The target is a helix-turn-helix domain-containing protein from Sphingobacterium.

Target sequence: MSHLEEIVLLLREINEKLSATAHHILSVSDRKDVGPVDQLMTRMAVVSRLGISERTYNRWVKSGILRPICLGNKHYYREADLHDAIQRSIAKGLL

Starting minibinder sequence: PSFLARVRSLGRQPETFASALLGGRRPSERFVRDFQRAVRENEAYARRQLARARREGNVYKREAYAFIAAQLRSIRGYVDRLAARLAQ

In silico complex, binder last:
């Protein structure tokens, strides 16, 4: 992977993490009774929605098909992140 | 340091920043200012490289640096909004 390609991927990841953070912080500020974590899909929600095993989930994270937003040791996804993962899986013939 | 090294260094900060904010903690003012400065400096660099790529007619670099500059502008917007939230 060229240096420019790596920079593009890194900046996309940074932008996605900050976008998710901003959405949560601003949403919590406007709606004090709603937790920001509830607006992202958790690992379990993704496993259920895709109909995959936890073993398959772990393999797909390790292989780069699933690319969670990592906040501590927790995995979170926006709808767009899951959409991109589905498209990568289709391109590789896994779905 | 190389542009890749500066972007790699920048990439470690959003997780620390996000974790602090979501956990109800306040990052230090120095951390926020350093993060804002780093984003602006990388954006300026990318815009200079875009201008150079346009003059040289290098389509690959032009497209790459246009995307990079746009991403850094978006990142700057998020960091600035989150920093303003912290100032309240």
């Amino acid at each position: 992977m060229s240096h420019l390609e790596e920079i593009v991927l890194l900046l996309r990841e940074i932008n996605e993490k900050l976008s998710a953070t901003a959405h949560h912080i601003l949403s919590v500020s406007d709606r004090k009774d709603v937790g920001p974590v509830d607006q992202l899909m958790t690992r379990m929600a993704v496993v259920s929605r895709l109909g995959i095993s936890e073993r398959t989930y772990n393999r797909w994270v390790k292989s780069g098909i699933l690319r969670p937003i990592c906040l501590g040791n927790k995995h979170y996804y926006r709808e767009a992140d899951l959409h991109d993962a589905i498209q990568r899986s289709i391109a590789k013939g896994l779905l | 340091p190389s542009f890749l090294a500066r972007v790699r260094s920048l990439g470690r900060q959003p997780e620390t920043f996000a974790s602090a904010l979501l956990g109800g903690r306040r990052p230090s003012e120095r951390f926020v200012r350093d993060f804002q400065r780093a984003v602006r400096e990388n954006e300026a660099y990318a815009r200079r490289q875009l201008a150079r790529a346009r003059r040289e007619g290098n389509v690959y670099k032009r497209e790459a640096y246009a995307f990079i500059a746009a991403q850094l502008r978006s990142i700057r917007g998020y960091v600035d909004r989150l920093a303003a939230r912290l100032a309240q």

All structures and outcomes below are computed predictions, and none has been tested experimentally.

## Trial 1: Glu15 and Gln71

The binder changes are Glu15 to Gln in helix 1 and Gln71 to Lys in helix 3. The glutamate forms a salt bridge with target Lys17, and the original glutamine hydrogen-bonds to target Asn15. The variant's predicted engagement with the target fades, so the starting sequence remains the working design. No reliable pose emerges. Added positive charge near target Lys17 and Arg12 may be unfavorable, but the two changes cannot be separated.

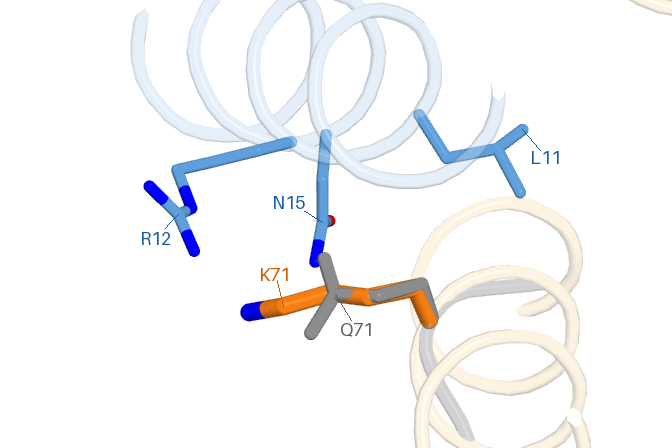
Gln71 to Lys, with the old side chain gray, the new one orange, and target Leu11, Arg12 and Asn15 blue. Each close-up shows one of several predicted models, with close polar atoms joined by dashes; the text follows the consensus of the predictions, so the two can differ.

## Trial 2: Ile68 and Leu82

Binder helix 3 receives Ile68 to Met and Leu82 to Asn. The isoleucine rests against target Ile7, Val8 and Leu11, and the leucine against target Thr21, Ala22 and Ile25. The pair is predicted to make a much looser binder than the working design and is dropped. The variant cannot be placed with confidence. A flexible methionine, a polar asparagine or both may suit these largely nonpolar patches poorly.

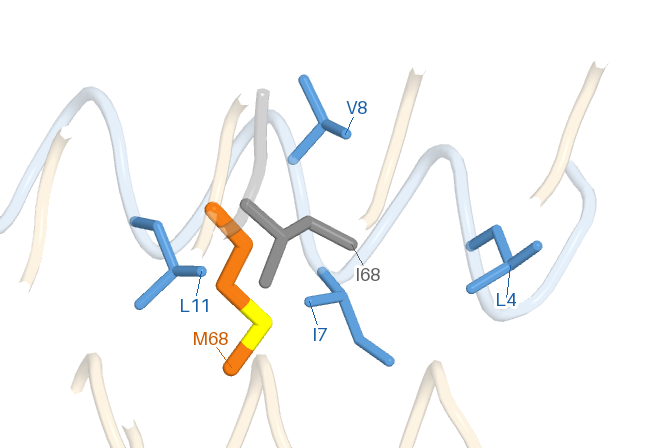
Ile68 to Met beside target Leu4, Ile7, Val8 and Leu11.

## Trial 3: Leu4 and Ile68

The binder takes Leu4 to Val in helix 1, where leucine contacts target His3, Glu6 and Ile7, and Ile68 to Leu, opposite target Ile7, Val8 and Leu11. The computed result for binding is a large loss relative to the working design, and neither change is kept. No dependable pose is found. Both changes preserve hydrophobicity, which suggests that length or branching matters at one or both sites.

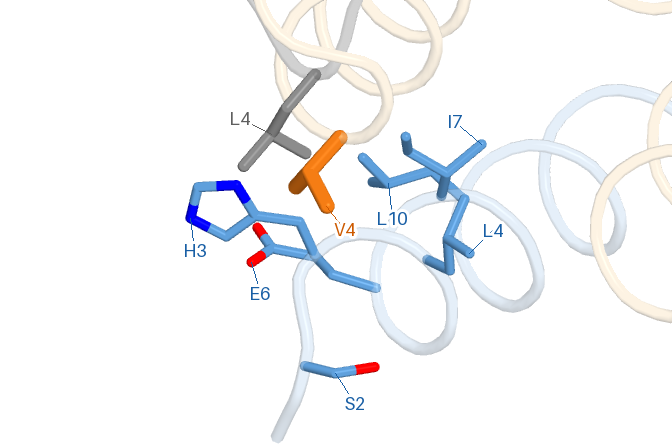
Leu4 to Val near target His3, Glu6, Ile7 and Leu10.

## Trial 4: Leu4 and Ile75

Leu4 to Asn replaces the binder's contact with target His3, Glu6 and Ile7, while Ile75 to Ser replaces a helix 3 residue covering target Ile14, Asn15 and Leu18. Predicted binding trails far behind that of the working design, which is retained. The bound arrangement is uncertain, but these smaller polar side chains would plausibly bury less of the target's hydrophobic face.

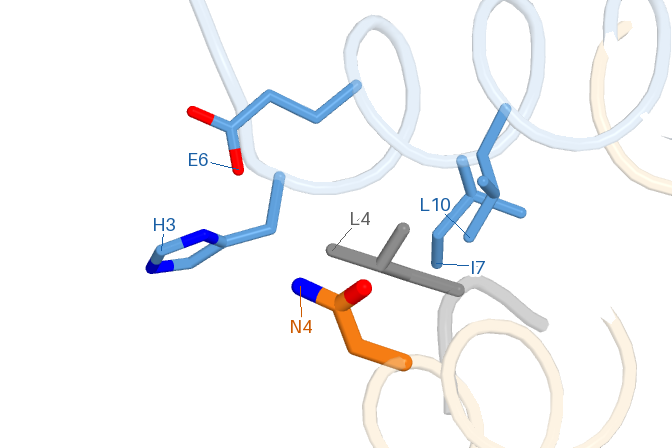
Leu4 to Asn with target His3, Glu6, Ile7 and Leu10.

## Trial 5: Val7

Val7 to Met alters a binder helix 1 residue nestled among target Ile7, Leu10 and Leu11. The predicted call is much worse, and valine stays. No trustworthy pose results. Because the change is made alone, it suggests that this site accommodates a compact, branched side chain more readily than a long one.

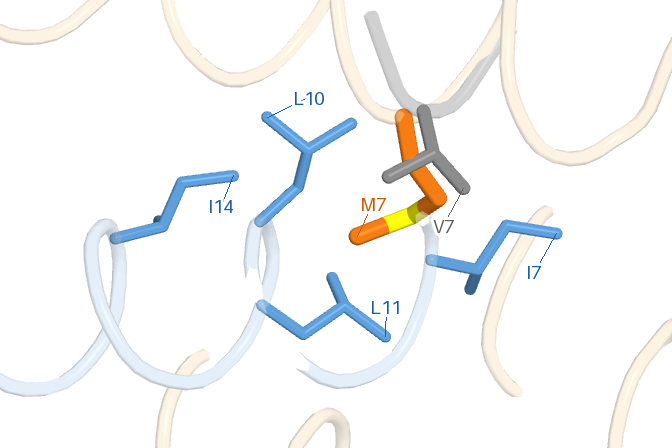
Val7 to Met among target Ile7, Leu10, Leu11 and Ile14.

## Trial 6: Leu4

The sole change is binder Leu4 to Phe, at the contact with target His3, Glu6 and Ile7. Following it, the binder is expected to bind far more weakly, so leucine is retained. The new contacts cannot be assigned reliably. The ring may be too bulky, and a need for leucine's particular shape would also fit the paired valine and asparagine trials.

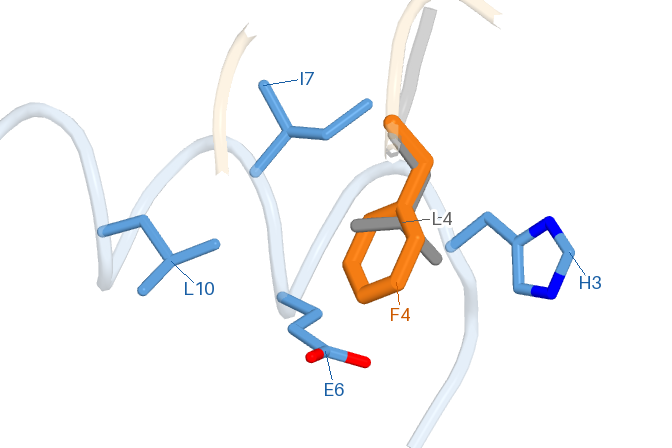
Leu4 to Phe beside target His3, Glu6, Ile7 and Leu10.

## Trial 7: Phe67

Phe67 to Glu replaces a ring on binder helix 3 that lies against target Val8. Modelled engagement with the target intensifies, and this variant becomes the working design. Glutamate keeps that contact and adds a salt bridge to target Arg12, while binder Gln71 gains packing against target Leu11 and Arg12. The benefit may come from charge pairing, from a closer fit once the ring is gone, or from both.

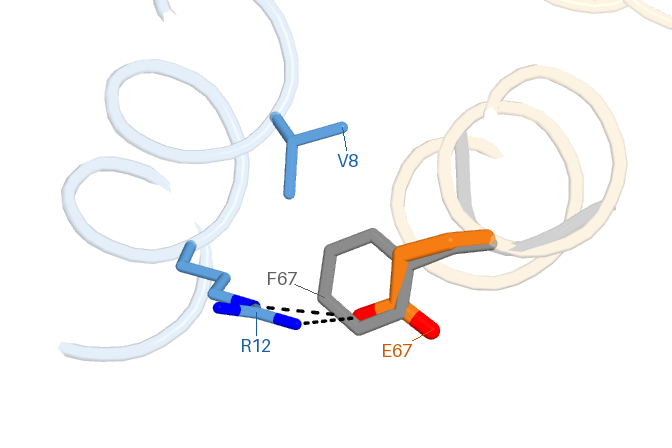
Phe67 to Glu with target Val8 and Arg12.

## Trial 8: Tyr78

Tyr78 to Leu alters a binder helix 3 residue that touches target Leu18, Ser19 and Ala22 and hydrogen-bonds to that serine. The change is predicted to make the binder neither tighter nor looser and is not adopted. Leucine still meets target Leu18 and Ser19, suggesting that this packing matters more than the lost hydrogen bond and alanine contact.

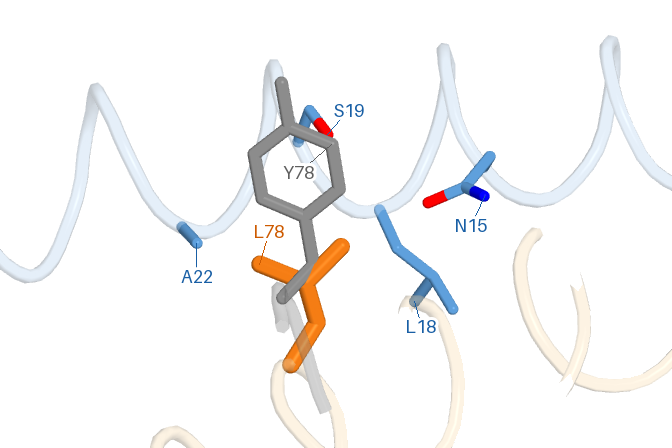
Tyr78 to Leu near target Asn15, Leu18, Ser19 and Ala22.

## Trial 9: Glu67 and Gln71

The binder takes Glu67 to Leu and Gln71 to Asn. The glutamate touches target Val8 and pairs with Arg12; the glutamine contacts target Leu11 and Arg12 and hydrogen-bonds to Asn15. The computed result for binding is parity with the working design, which stands. Leucine only grazes target Val8 and Arg12, while asparagine touches target Leu11 and bonds to Asn15, adding a backbone hydrogen bond. Either the salt bridge is dispensable or the extra bond offsets its loss.

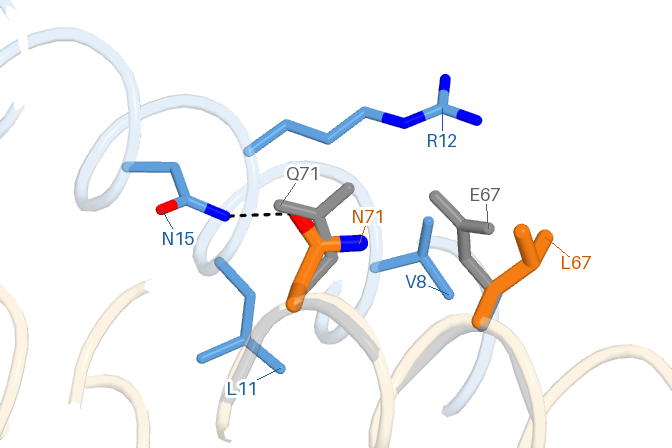
Gln71 to Asn and Glu67 to Leu opposite target Val8, Leu11, Arg12 and Asn15.

## Trial 10: Val7 and Leu72

Binder Val7 to Ile is combined with Leu72 to Met in helix 3. The valine contacts target Ile7, Leu10 and Leu11, and the leucine target Leu11. Predicted binding resembles that of the working design, and neither change is carried forward. Both positions keep their partners; binder Ile75 gains a backbone hydrogen bond with target Asn15, and binder Leu10 leaves target Ile14. Isoleucine may be tolerated at binder position 7 because it branches like valine, unlike methionine.

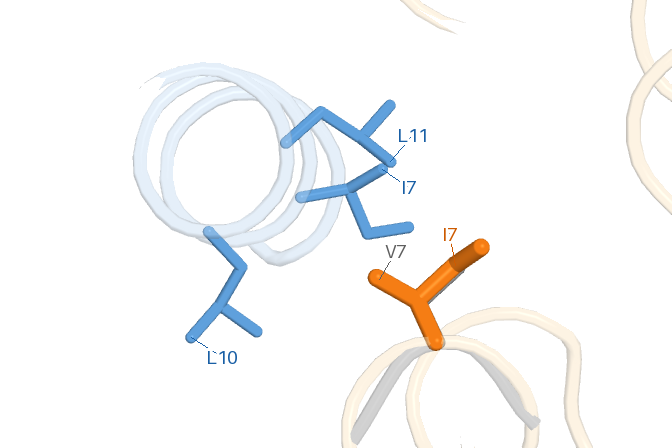
Val7 to Ile among target Ile7, Leu10 and Leu11.

## Trial 11: Ile75 and Tyr78

The binder changes are Ile75 to Phe, against target Leu11, Ile14, Asn15 and Leu18, and Tyr78 to Asn, against target Leu18, Ser19 and Ala22. Predicted engagement fades sharply, and the pair is discarded. No convincing pose is obtained. Phenylalanine may crowd the middle of the interface, although reduced nonpolar coverage by asparagine could also contribute.

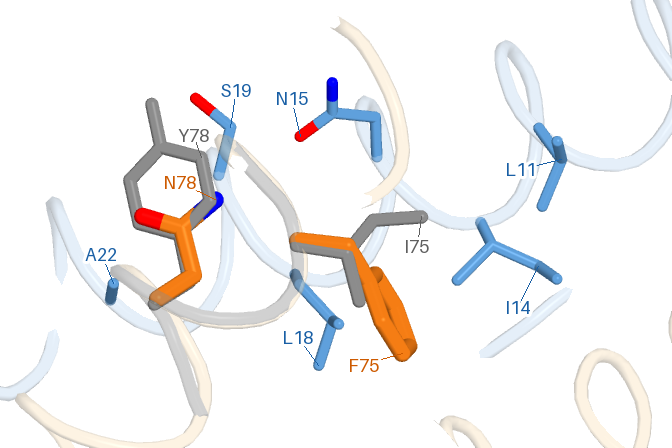
Ile75 to Phe and Tyr78 to Asn along target Ile14, Asn15, Leu18 and Ser19.

## Trial 12: Arg8

Arg8 to Lys alters the binder helix 1 residue that forms a salt bridge with target Glu6. The binder is expected to be neither tighter nor looser, and arginine stays. Lysine makes the same bridge, so either positive side chain appears adequate.

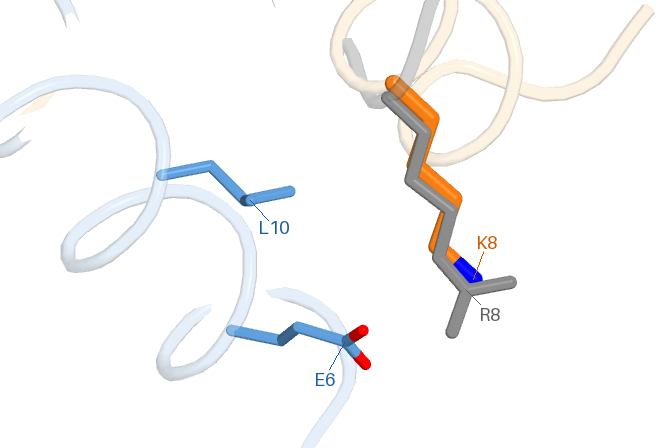
Arg8 to Lys near target Glu6 and Leu10.

## Trial 13: Ala18 and Gln71

Binder Ala18 to Ser, in helix 1, accompanies Gln71 to Leu. The alanine touches target Thr21; the glutamine contacts target Leu11 and Arg12 and hydrogen-bonds to Asn15. The computed result for binding is a gain, and both changes enter the working design. Serine adds a hydrogen bond to target Thr21, and leucine lies across target Leu11, Arg12 and Asn15, although binder Leu10 loses contact with target Ile14. The new bond, the more hydrophobic packing or both could be responsible.

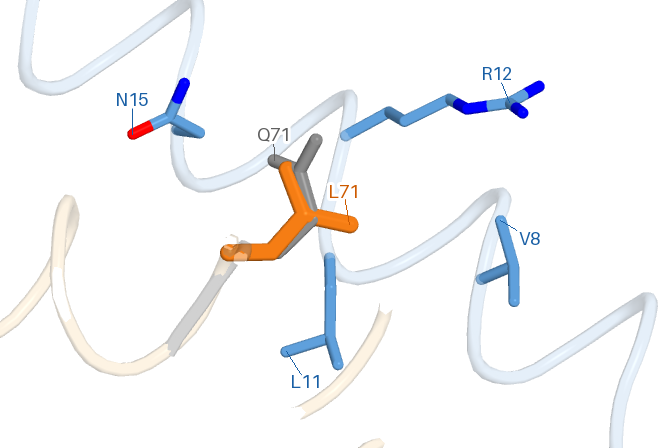
Gln71 to Leu beside target Val8, Leu11, Arg12 and Asn15.

## Trial 14: Phe3 and Phe17

Phe3 to Pro and Phe17 to Lys replace rings on binder helix 1 that meet target Ile7 and Leu18, respectively. Predicted binding falls far short of the working design's, and both rings are retained. The variant has no well-defined pose. Proline may disturb the helix or its packing, and lysine would bring charge to a hydrophobic contact; neither effect is isolated.

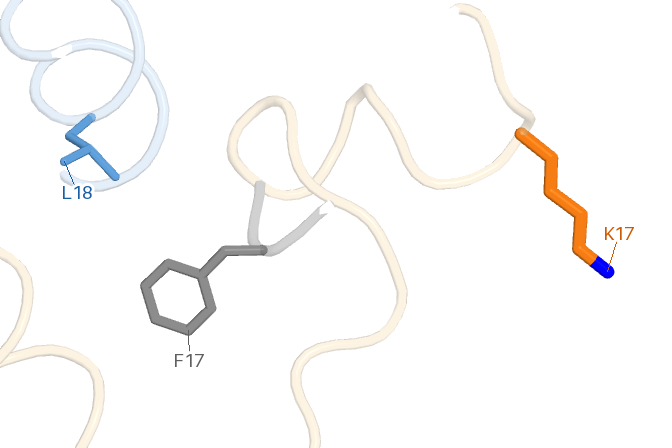
Phe17 to Lys next to target Leu18.

## Trial 15: Arg47 and Tyr78

The binder takes Arg47 to Glu, at a helix 2 site without persistent target contact, and Tyr78 to His, where tyrosine covers target Leu18, Ser19 and Ala22. The predicted call is no difference, and the working design is unchanged. Glutamate likewise finds no stable partner. Histidine touches target Leu18 and Ser19 and hydrogen-bonds to Asn15 instead of Ser19, while binder Leu82 loses contact with target Leu26. The preserved packing again seems sufficient.

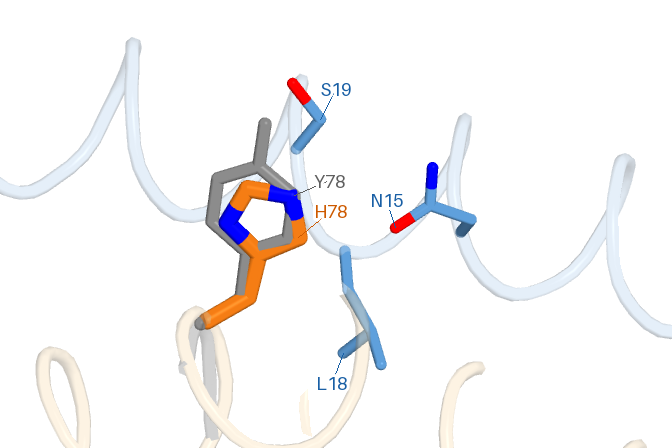
Tyr78 to His with target Asn15, Leu18 and Ser19.

## Trial 16: Pro14 and Arg85

The binder changes are Pro14 to Ala in helix 1 and Arg85 to Trp in helix 3. Proline contacts target Ile14 and Leu18; arginine lies against target Ile25 and Leu26 and hydrogen-bonds to the former's backbone. Following these changes, the binder is predicted to bind more strongly, and both join the working design.

Alanine retains only the contact with target Leu18. Tryptophan covers target Ile25, Leu26 and Ser29 and hydrogen-bonds to that serine, while binder Leu22 gains contact with target Thr21. The broad indole plausibly extends the buried surface, and alanine may favor the helix, but their contributions are not separated.

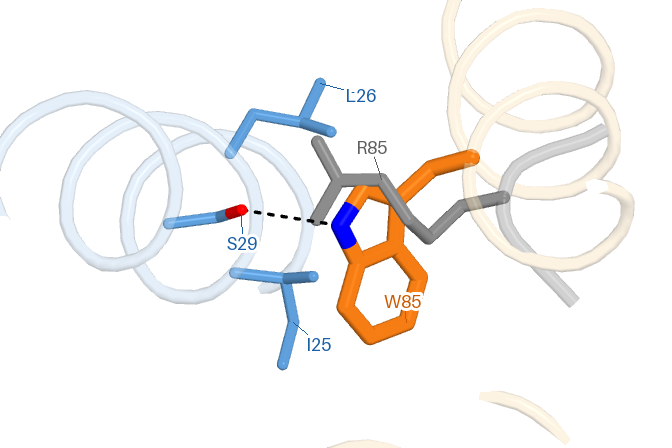
Arg85 to Trp against target Ile25, Leu26 and Ser29.

## Trial 17: Tyr65 and Tyr78

Binder helix 3 receives Tyr65 to Trp, facing target Leu4, and Tyr78 to Ile, facing target Leu18 and Ser19. Modelled engagement remains steady, and neither change is kept. Both replacements preserve their packing partners, though the hydrogen bond to target Ser19 disappears. Binder Val7 also loses contact with target Ile7, and binder Ile75 with target Leu18. The contacts do not explain why these losses carry no apparent cost.

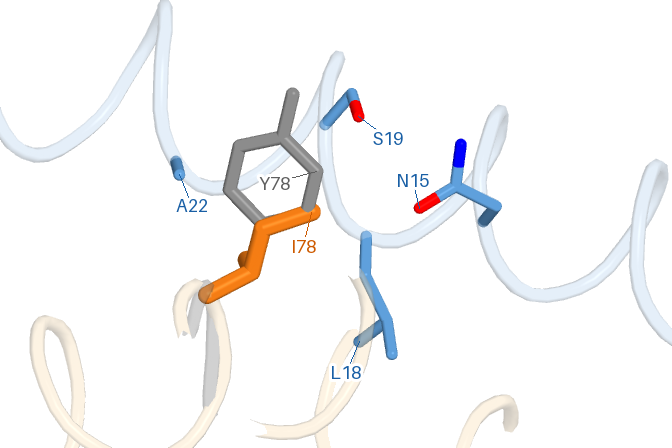
Tyr78 to Ile near target Asn15, Leu18, Ser19 and Ala22.

## Trial 18: Ala14 and Leu82

Binder Ala14 to Asp is paired with Leu82 to Tyr. The alanine touches target Leu18, and the leucine target Ala22, Ile25 and Leu26. The pair is predicted to make a much looser binder and is dropped. Aspartate meets target Ile14 instead, and tyrosine keeps only target Ile25. Binder Ser18 loses packing with target Thr21, as does binder Trp85 with target Leu26. Charge on a nonpolar surface, an oversized ring or both may disrupt the fit.

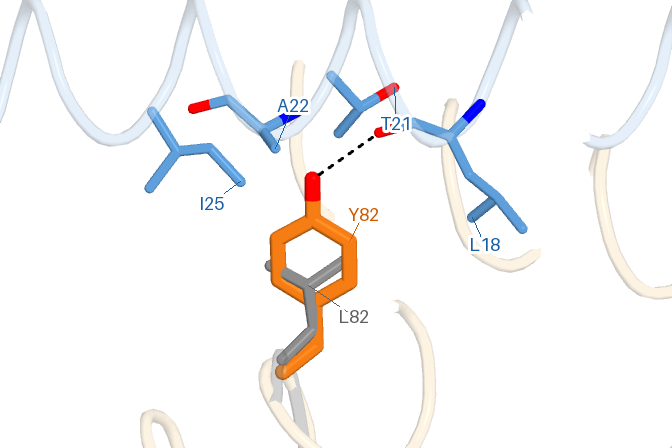
Leu82 to Tyr beside target Leu18, Thr21, Ala22 and Ile25.

## Overall design and target preferences

The best design is the trial 16 variant, which is predicted to bind far better than the start. It carries Pro14 to Ala, Ala18 to Ser, Phe67 to Glu, Gln71 to Leu and Arg85 to Trp.

Final sequence: PSFLARVRSLGRQAETFSSALLGGRRPSERFVRDFQRAVRENEAYARRQLARARREGNVYKREAYAEIAALLRSIRGYVDRLAAWLAQ

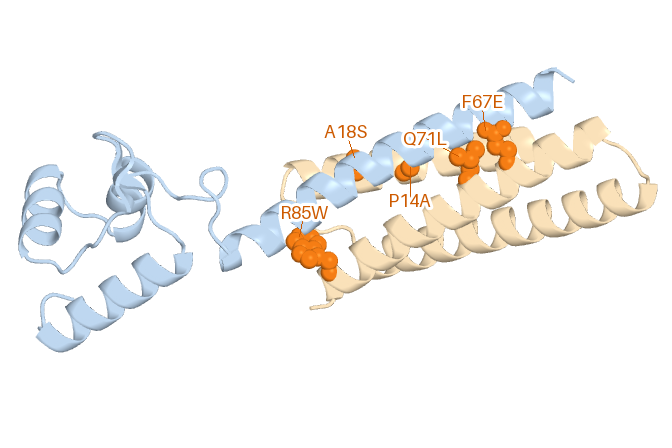
The whole final complex, with the target pale blue, the binder pale orange and side chains that differ from the start as orange spheres.

The predictions favor closely fitted aliphatic side chains along the target's helical stripe of Ile7, Leu11, Ile14, Leu18 and Ile25. On the binder, single changes support leucine at position 4 and a compact, branched residue at 7; paired changes point to Ile68, Ile75 and Leu82, and to Phe3 and Phe17.

Around this core, the favored design pairs binder Arg8, Glu15 and Glu67 with target Glu6, Lys17 and Arg12, respectively. Only Glu67 shows a predicted benefit in isolation; binder Ser18 with Leu71, and Ala14 with Trp85, are favored as pairs. Binder position 8 accepts lysine, and position 78 accepts leucine, histidine or isoleucine, all of which still cover target Leu18 and Ser19.

The predictions disfavor phenylalanine at binder position 4 and methionine at 7. Judging from paired changes, they also disfavor polar or charged residues on the hydrophobic stripe, rings at binder positions 75 and 82, and even some conservative changes of shape in the core.